Scientist: The target is a SprT-like family protein from the DPANN group, or possibly one domain of it, and the site is mostly helical.

Its sequence is MKSKEILIKKELFQLSNELGLKYNPNWFNFIWIKKEQETLTEYLSDCKNPIYERYGKTLQERIKNLNKFYNSLDYQSCIKRYGGQVFNKKSISLLKKSMKKITNKEILKILDDLLIRIKKHNPRFNKIALLTETKREDELKILYYRVLRHEWIHILLDENKIRFKNWRYNEGLVIYFEAYLDNILSRLEKPLKREECSFNIECFKKAVYFKRFLGDKPEISRIRGLMRKVN

The starting nanobody is DVQLVESGGGLVQAGGSLGLSCAASGTDIRGDLMGWYRQAPGKQREMVATSLNEGYISYADSAKGRFTISRDNAKNTVYLQMNSLKPEDTAVYYCNYYELYGPRIAGEYWGQGTQVTVSS

Predicted complex (target, then binder):
């Protein structure tokens, strides 16, 4: 376990105390995926792994069967779509929908068996974080911990039943809390820069809304009141 | 406008120490990624150290154990303390700032650089 994961848990513990939220450090788990191909090769080379044994007795057989899975996916779209997202029942359902473009039921079964293995090792585990390769991997790898914190704030809020039906509100609220934790709430009053992607623009608009609604000091009762109004 | 001004470069003997500073203006660096990069003549620019808030620090292998990155948020300044300097550390040192929204880079800014020369 890395010392930086402990720092994030400490930040979220302090946040939970300030807001009167339930906190359990065992909610926060992740699977590290630097490069999809490298991570899959590591799992496939584990010849004693019972999940992969059912799809081939040799490494070559396992690679062949799982390569059919990866050849049928839009690799870049999956990385962009699921990089940094929390794996929960919804995220796993979206991944399964992407895999339905694949005719091989055995590949889909491998992903279901992987989920079972994750739950077996962590009985309370319902969410995982998927980290993707960043631009300038060696120069910017520290940003992996910002991706992890972003996803773990989602988990903290969801475990406290703070969840909007419109997913943009959920993203906006997490961005607001990130700005609160980093003492940069003033940035939520400024126009977006030209380089901001269109996905972030809508989420940023919701973060600006939360800054206007909550000001500089979040109160959970106000957030819950808003949930009832807009949900 | 974001401005980054490096200072503290100069000539130092091998085995010596040097402290670099990077003062930022037009932004609040708290919560953003700050870093030191260097470029020796005829070589590509390389990362030396990066800092993402207190407690989130990364070093290049060549810098570990000799260099320390730190921040003073009140002065909006990031530092690089360089100890046990070697002639191989001779380069132009650049301050770098990435403005962040969550894990995304919204802006990338560089200082003009400061020369560090380590004599044998």
């Amino acid at each position: 376990m890395k010392s930086k994961e402990i720092l994030i848990k400490k930040e979220l513990f302090q946040l939970s105390n300030e807001l009167g939220l339930k906190y359990n450090p065992n909610w926060f788990n992740f699977i590290w995926i630097k490069k999809e191909q490298e991570t899959l090769t590591e799992y496939l080379s584990d010849c004693k792994n019972p999940i992969y044994e059912r799809y081939g007795k040799t490494l070559q057989e396992r690679i062949k069967n799982l390569n059919k899975f990866y050849n049928s996916l839009d690799y870049q779209s999956c990385i962009k779509r699921y990089g940094g997202q929390v794996f929960n029942k919804k995220s796993i359902s979206l991944l399964k929908k992407s895999m339905k473009k694949i005719t091989n039921k055995e590949i889909l079964k491998i992903l279901d068996d992987l989920l079972i293995r994750i739950k077996k090792h962590n009985p309370r585990f319902n969410k995982i974080a998927l980290l993707t390769e960043t631009k300038r991997e060696d120069e910017l790898k520290i940003l992996y911990y910002r991706v992890l914190r972003h996803e773990w704030i989602h988990i903290l809020l969801d475990e406290n039943k703070i969840r909007f039906k419109n997913w943009r509100y959920n993203e906006g609220l997490v961005i607001y809390f990130e700005a609160y934790l980093d003492n940069i709430l003033s940035r939520l009053e400024k126009p977006l820069k030209r380089e901001e992607c269109s996905f972030n623009i809508e989420c940023f608009k919701k973060a600006v809304y939360f800054k206007r609604f909550l000001g500089d000091k979040p109160e959970i009762s106000r957030i819950r009141g808003l949930m009832r109004k807009v949900n | 406008d974001v401005q980054l001004v490096e200072s503290g470069g100069g000539l130092v003997q091998a085995g010596g120490s040097l402290g670099l500073s990077c003062a930022a203006s037009g932004t609040d660096i708290r919560g953003d990624l700050m870093g030191w990069y260097r470029q020796a003549p005829g070589k590509q620019r390389e990362m030396v150290a990066t800092s993402l808030n207190e407690g989130y620090i990364s070093y290049a292998d060549s810098a570990k154990g000799r260099f320390t990155i730190s921040r003073d948020n009140a002065k909006n300044t990031v530092y690089l303390q360089m100890n046990s300097l070697k002639p191989e550390d001779t380069a132009v040192y650049y301050c770098n700032y990435y403005e962040l929204y969550g894990p995304r880079i919204a802006g990338e800014y560089w200082g003009q650089g400061t020369q560090v020369t380590v004599s044998s």

How should I read the results?

Colleague: Every structure and binding outcome here is computed, not measured. Numbering is sequential along each chain. Each step makes swaps in the baseline, the best binder so far.

Scientist: What does R104Y in CDR3 do?

Colleague: Predicted affinity rises, and the swap is kept. The arginine rests against target N200, whereas tyrosine hydrogen-bonds to target E171 and lies against I175 and F204. A ring with a polar tip seems to suit this mixed patch.

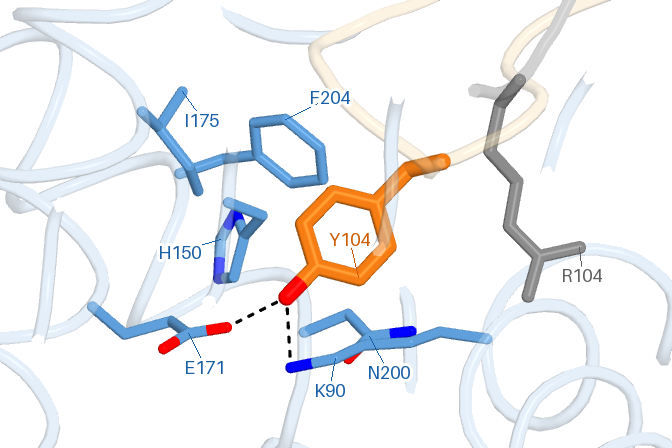
R104Y near target E171, I175 and F204, with the old side chain gray, the new one orange and target residues blue. Each close-up shows one of several predicted models, with close polar atoms joined by dashes; a bond that most other predictions lack is treated as absent in the text.

Scientist: And G55P/Y104R/I105G?

Colleague: It comes out far behind in the prediction, with no reliable placement. It removes the new tyrosine and binder I105's contact with target L143, and puts proline where CDR2's backbone bonds to target K4. Any of these could contribute.

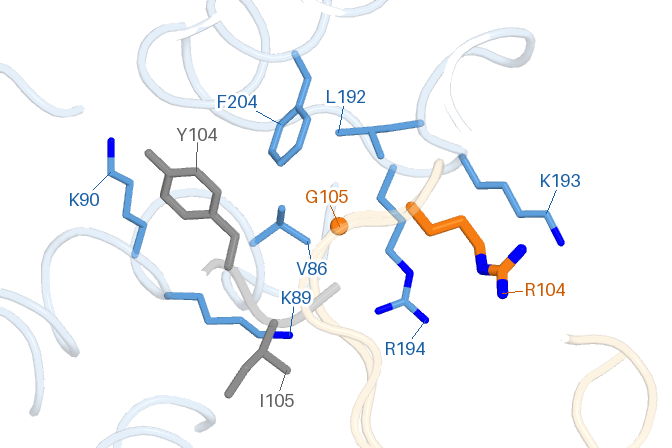
Y104R and I105G, overlaid on the earlier pose, near target K90, L192 and F204.

Scientist: What about T27E/R30T/Y56S?

Colleague: It is predicted to bind more weakly. In CDR1, E27 gains a salt bridge to target K190, and T30 a backbone hydrogen bond to target R187. But serine in CDR2 keeps only target I142, losing K4, L7 and Y145, and binder L100 loses its bond to target R187. The losses may outweigh the gains.

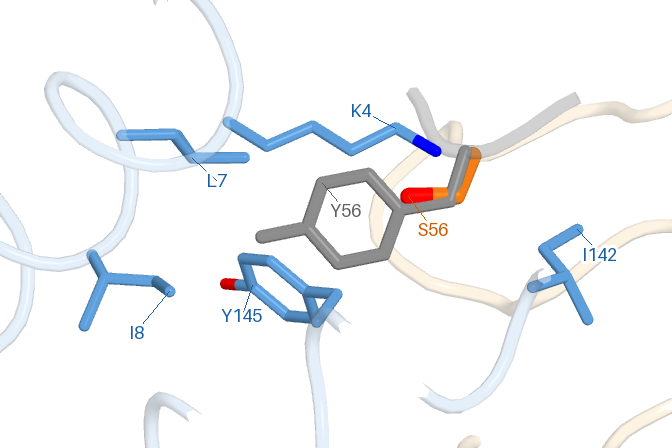
Y56S near target K4, L7, I142 and Y145.

Scientist: How does D32N in CDR1 fare?

Colleague: Predicted affinity is about unchanged, so the baseline stays. A salt bridge with target R187 becomes a hydrogen bond, suggesting that a neutral polar partner is enough here.

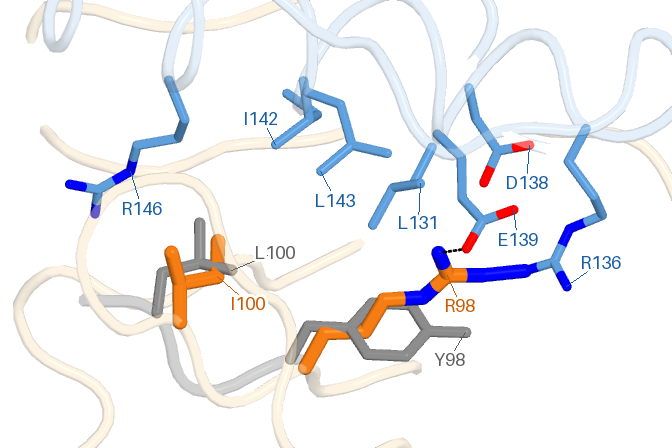
D32N beside target R187.

Scientist: And L52V/Y98R/L100I, for comparison?

Colleague: I take that step before D32N in the order of swaps, on the same baseline, and it is expected to be a much weaker binder. No dependable pose emerges. In the baseline, binder L52 touches target I142 and R146, and binder L100 meets target L143 and R187. Beta-branched replacements may fit poorly, or the added positive charge may be unwelcome.

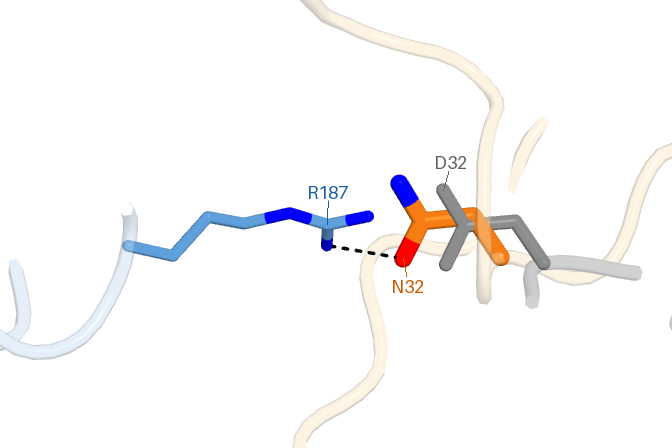
A close-up of the binder beside target R187.

Scientist: What happens with G31A in CDR1?

Colleague: It is predicted to bind more tightly and becomes the baseline. The backbone bond to target R146 persists, while alanine adds contact with target D182 and I184, probably filling a small gap. Binder G102 also gains a backbone bond to target R146.

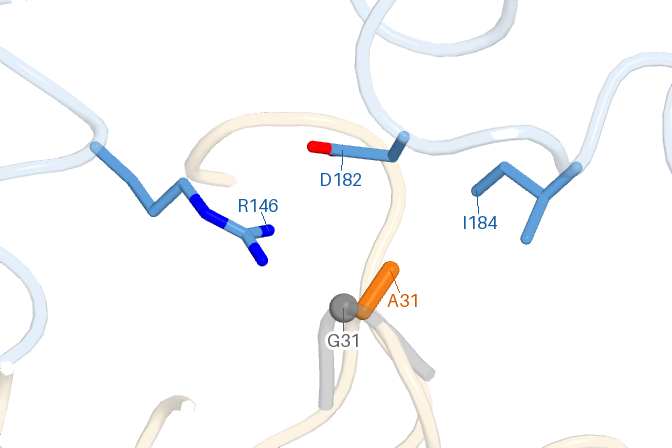
G31A near target R146, D182 and I184.

Scientist: What of D32N/Y56F/A106L?

Colleague: The predicted effect is negative. The CDR3 leucine reaches target L192, R194 and F204, but asparagine only grazes target R187, and phenylalanine lacks the hydroxyl that bonds to target K4. Binder A31, L100 and G102 all lose backbone bonds to the target's arginines, which may be the greater cost.

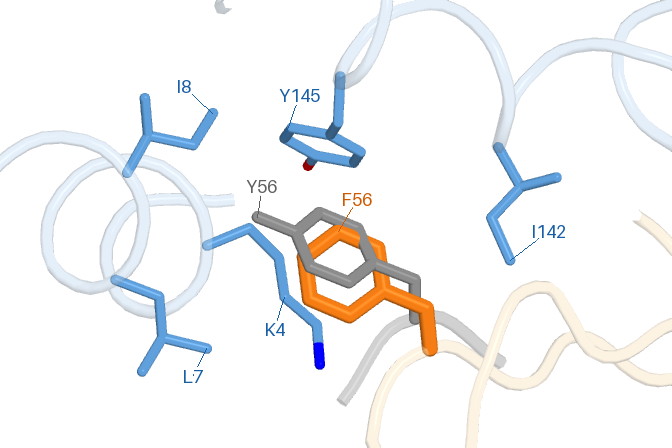
Y56F near target K4, L7, I142 and Y145.

Scientist: And A106L alone?

Colleague: Predicted affinity falls sharply. Alanine skims target R194 and E196, while leucine merely brushes L192, and binder Y104 loses contact with target H150. These modest changes don't explain so large a drop.

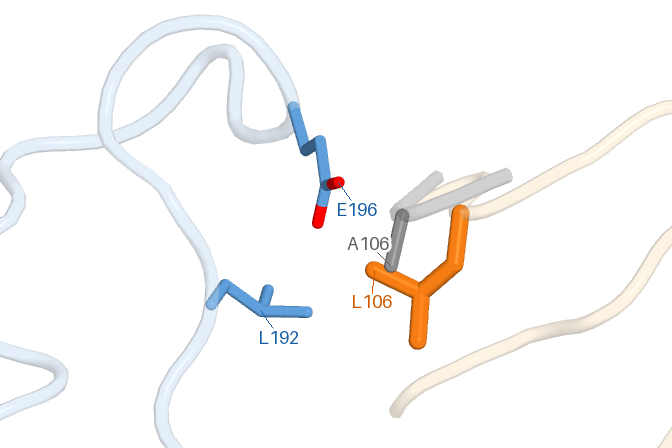
A106L near target L192 and E196.

Scientist: How about L100H/Y101R/G102D in CDR3?

Colleague: It is predicted to bind far more weakly and cannot be placed with confidence. Binder L100 normally lies on target L143, and binder Y101 on target R187, L188, L192 and F204. Polar and charged replacements probably suit this largely oily surface poorly, and aspartate may disturb the glycine's bond to target R146.

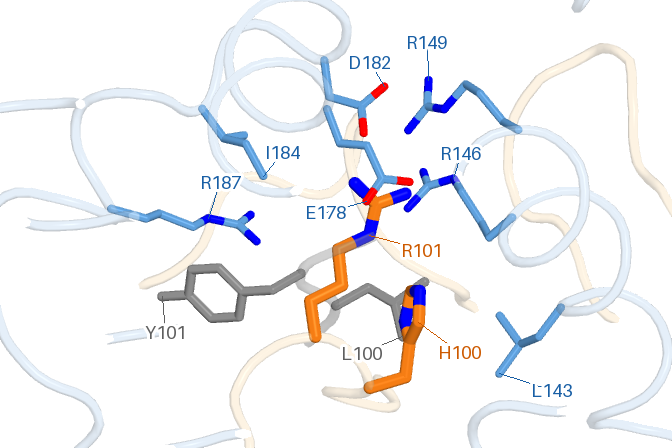
L100H and Y101R, overlaid on the earlier pose, near target L143, R146 and R187.

Scientist: What does G102A do?

Colleague: The predicted effect is strongly negative. The backbone bond to target R146 gives way to glancing contacts, and binder P103 and Y104 lose some packing. The loop may need glycine's small size or its unusual backbone angles.

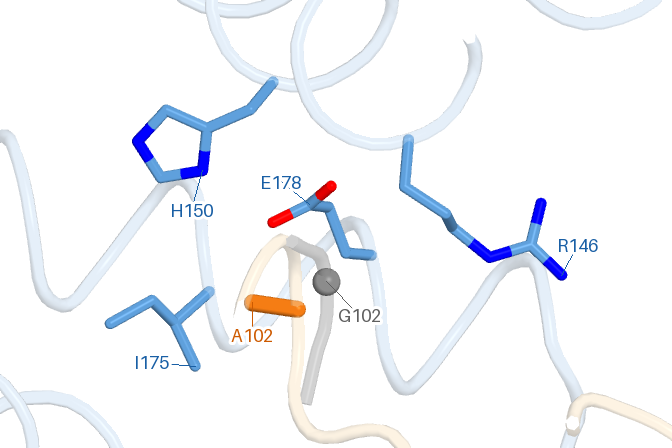
G102A near target R146, H150, I175 and E178.

Scientist: And I105P, further along that loop?

Colleague: It is expected to be a far weaker binder, with no trustworthy pose. Isoleucine sits against target L143. Proline restricts the backbone and removes its amide hydrogen, so it may distort the loop as well as forfeit that contact.

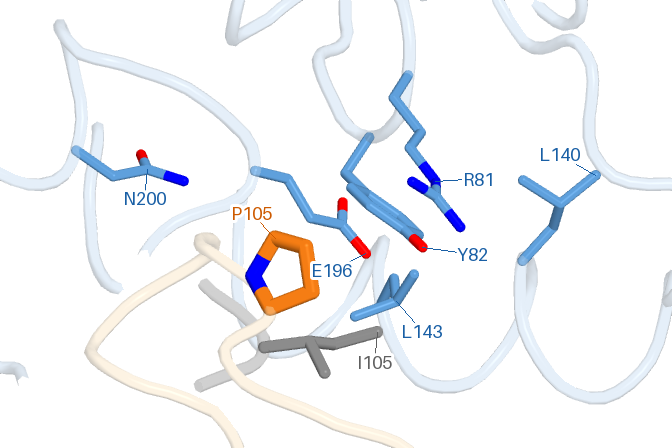
I105P near target Y82, L140 and L143.

Scientist: What about A31G/I57R/A106I?

Colleague: Predicted affinity drops steeply. Isoleucine gains contacts with target L192 and R194, but glycine gives up target D182 and I184, and the CDR2 arginine finds no lasting partner. The binder shifts, and its G102 loses the bond to target R146. No single swap can be blamed.

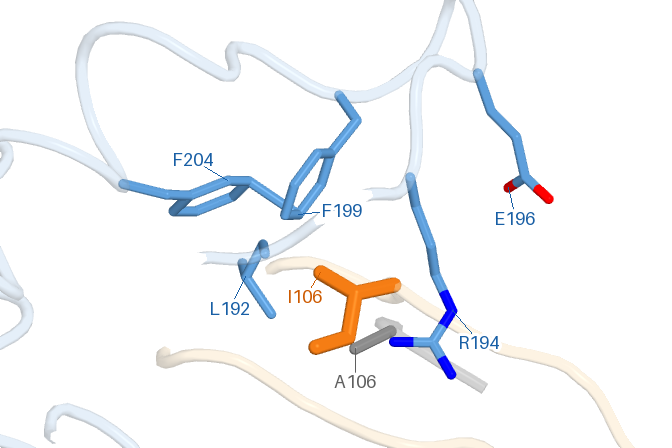
A106I near target L192, R194 and F204.

Scientist: And Y56F/Y101I/A106L?

Colleague: It comes out ahead in the prediction, and all three are kept. Phenylalanine retains target K4, I142 and Y145 without the hydrogen bond, isoleucine retains target R187, L188 and F204, and leucine takes over target L192 from the old tyrosine. Binder E99 gains a salt bridge to target R187, though binder Y104 loses its bond to target E171. Since A106L alone fares badly, the smaller residue at 101 may make room for it, but that pairing is not isolated.

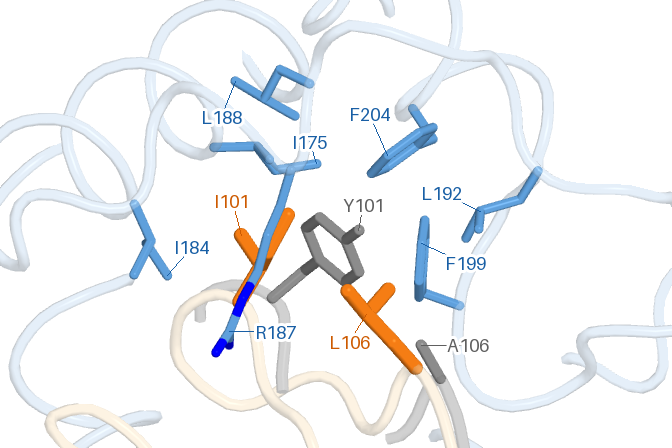
Y101I and A106L near target R187, L188, L192 and F204.

Scientist: How does G102E fare?

Colleague: It falls far behind in the prediction and is dropped. Glutamate leans on target R146 without a salt bridge, and the backbone bond disappears. The binder moves, losing contacts from its D28, L33 and Y98. As with alanine, a side chain here seems hard to accommodate.

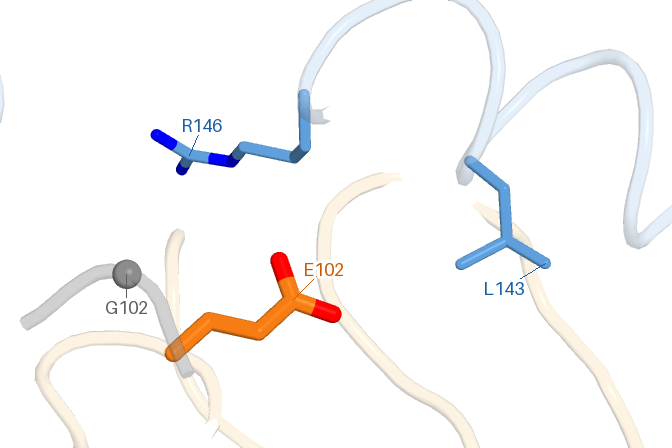
G102E near target L143 and R146, with the old binder overlaid on the new pose.

Scientist: Which design is best overall?

Colleague: The one carrying G31A/Y56F/Y101I/R104Y/A106L. It is predicted to bind much more tightly than the start, with moderate confidence in the modelled interface.

Its sequence is DVQLVESGGGLVQAGGSLGLSCAASGTDIRADLMGWYRQAPGKQREMVATSLNEGFISYADSAKGRFTISRDNAKNTVYLQMNSLKPEDTAVYYCNYYELIGPYILGEYWGQGTQVTVSS

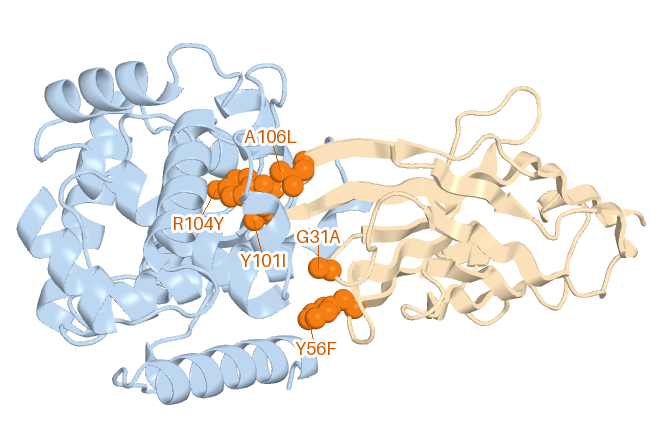
The final complex, with the target pale blue, the binder pale orange and side chains that differ from the start as orange spheres.

Scientist: So what does this target want from a binder?

Colleague: The predictions favor hydrogen bonds to two target arginines, surrounded by hydrophobic packing. Target R146 takes backbone bonds from binder A31 and G102. Target R187 takes them from binder D28 and L100, plus salt bridges from D32 and E99, although asparagine alone at 32 does about as well.

For packing, they favor alanine at binder position 31, an aromatic ring at 56 against target I142 and Y145, and tyrosine at 104 against target H150 and I175. Hydrophobic side chains at binder positions 100, 101 and 105 cover target L143, L188 and F204. Leucine at 106 is favored only alongside F56 and I101. They argue against replacing binder G102, putting proline at 105 and, less certainly, loading the hydrophobic stretch of CDR3 with charge.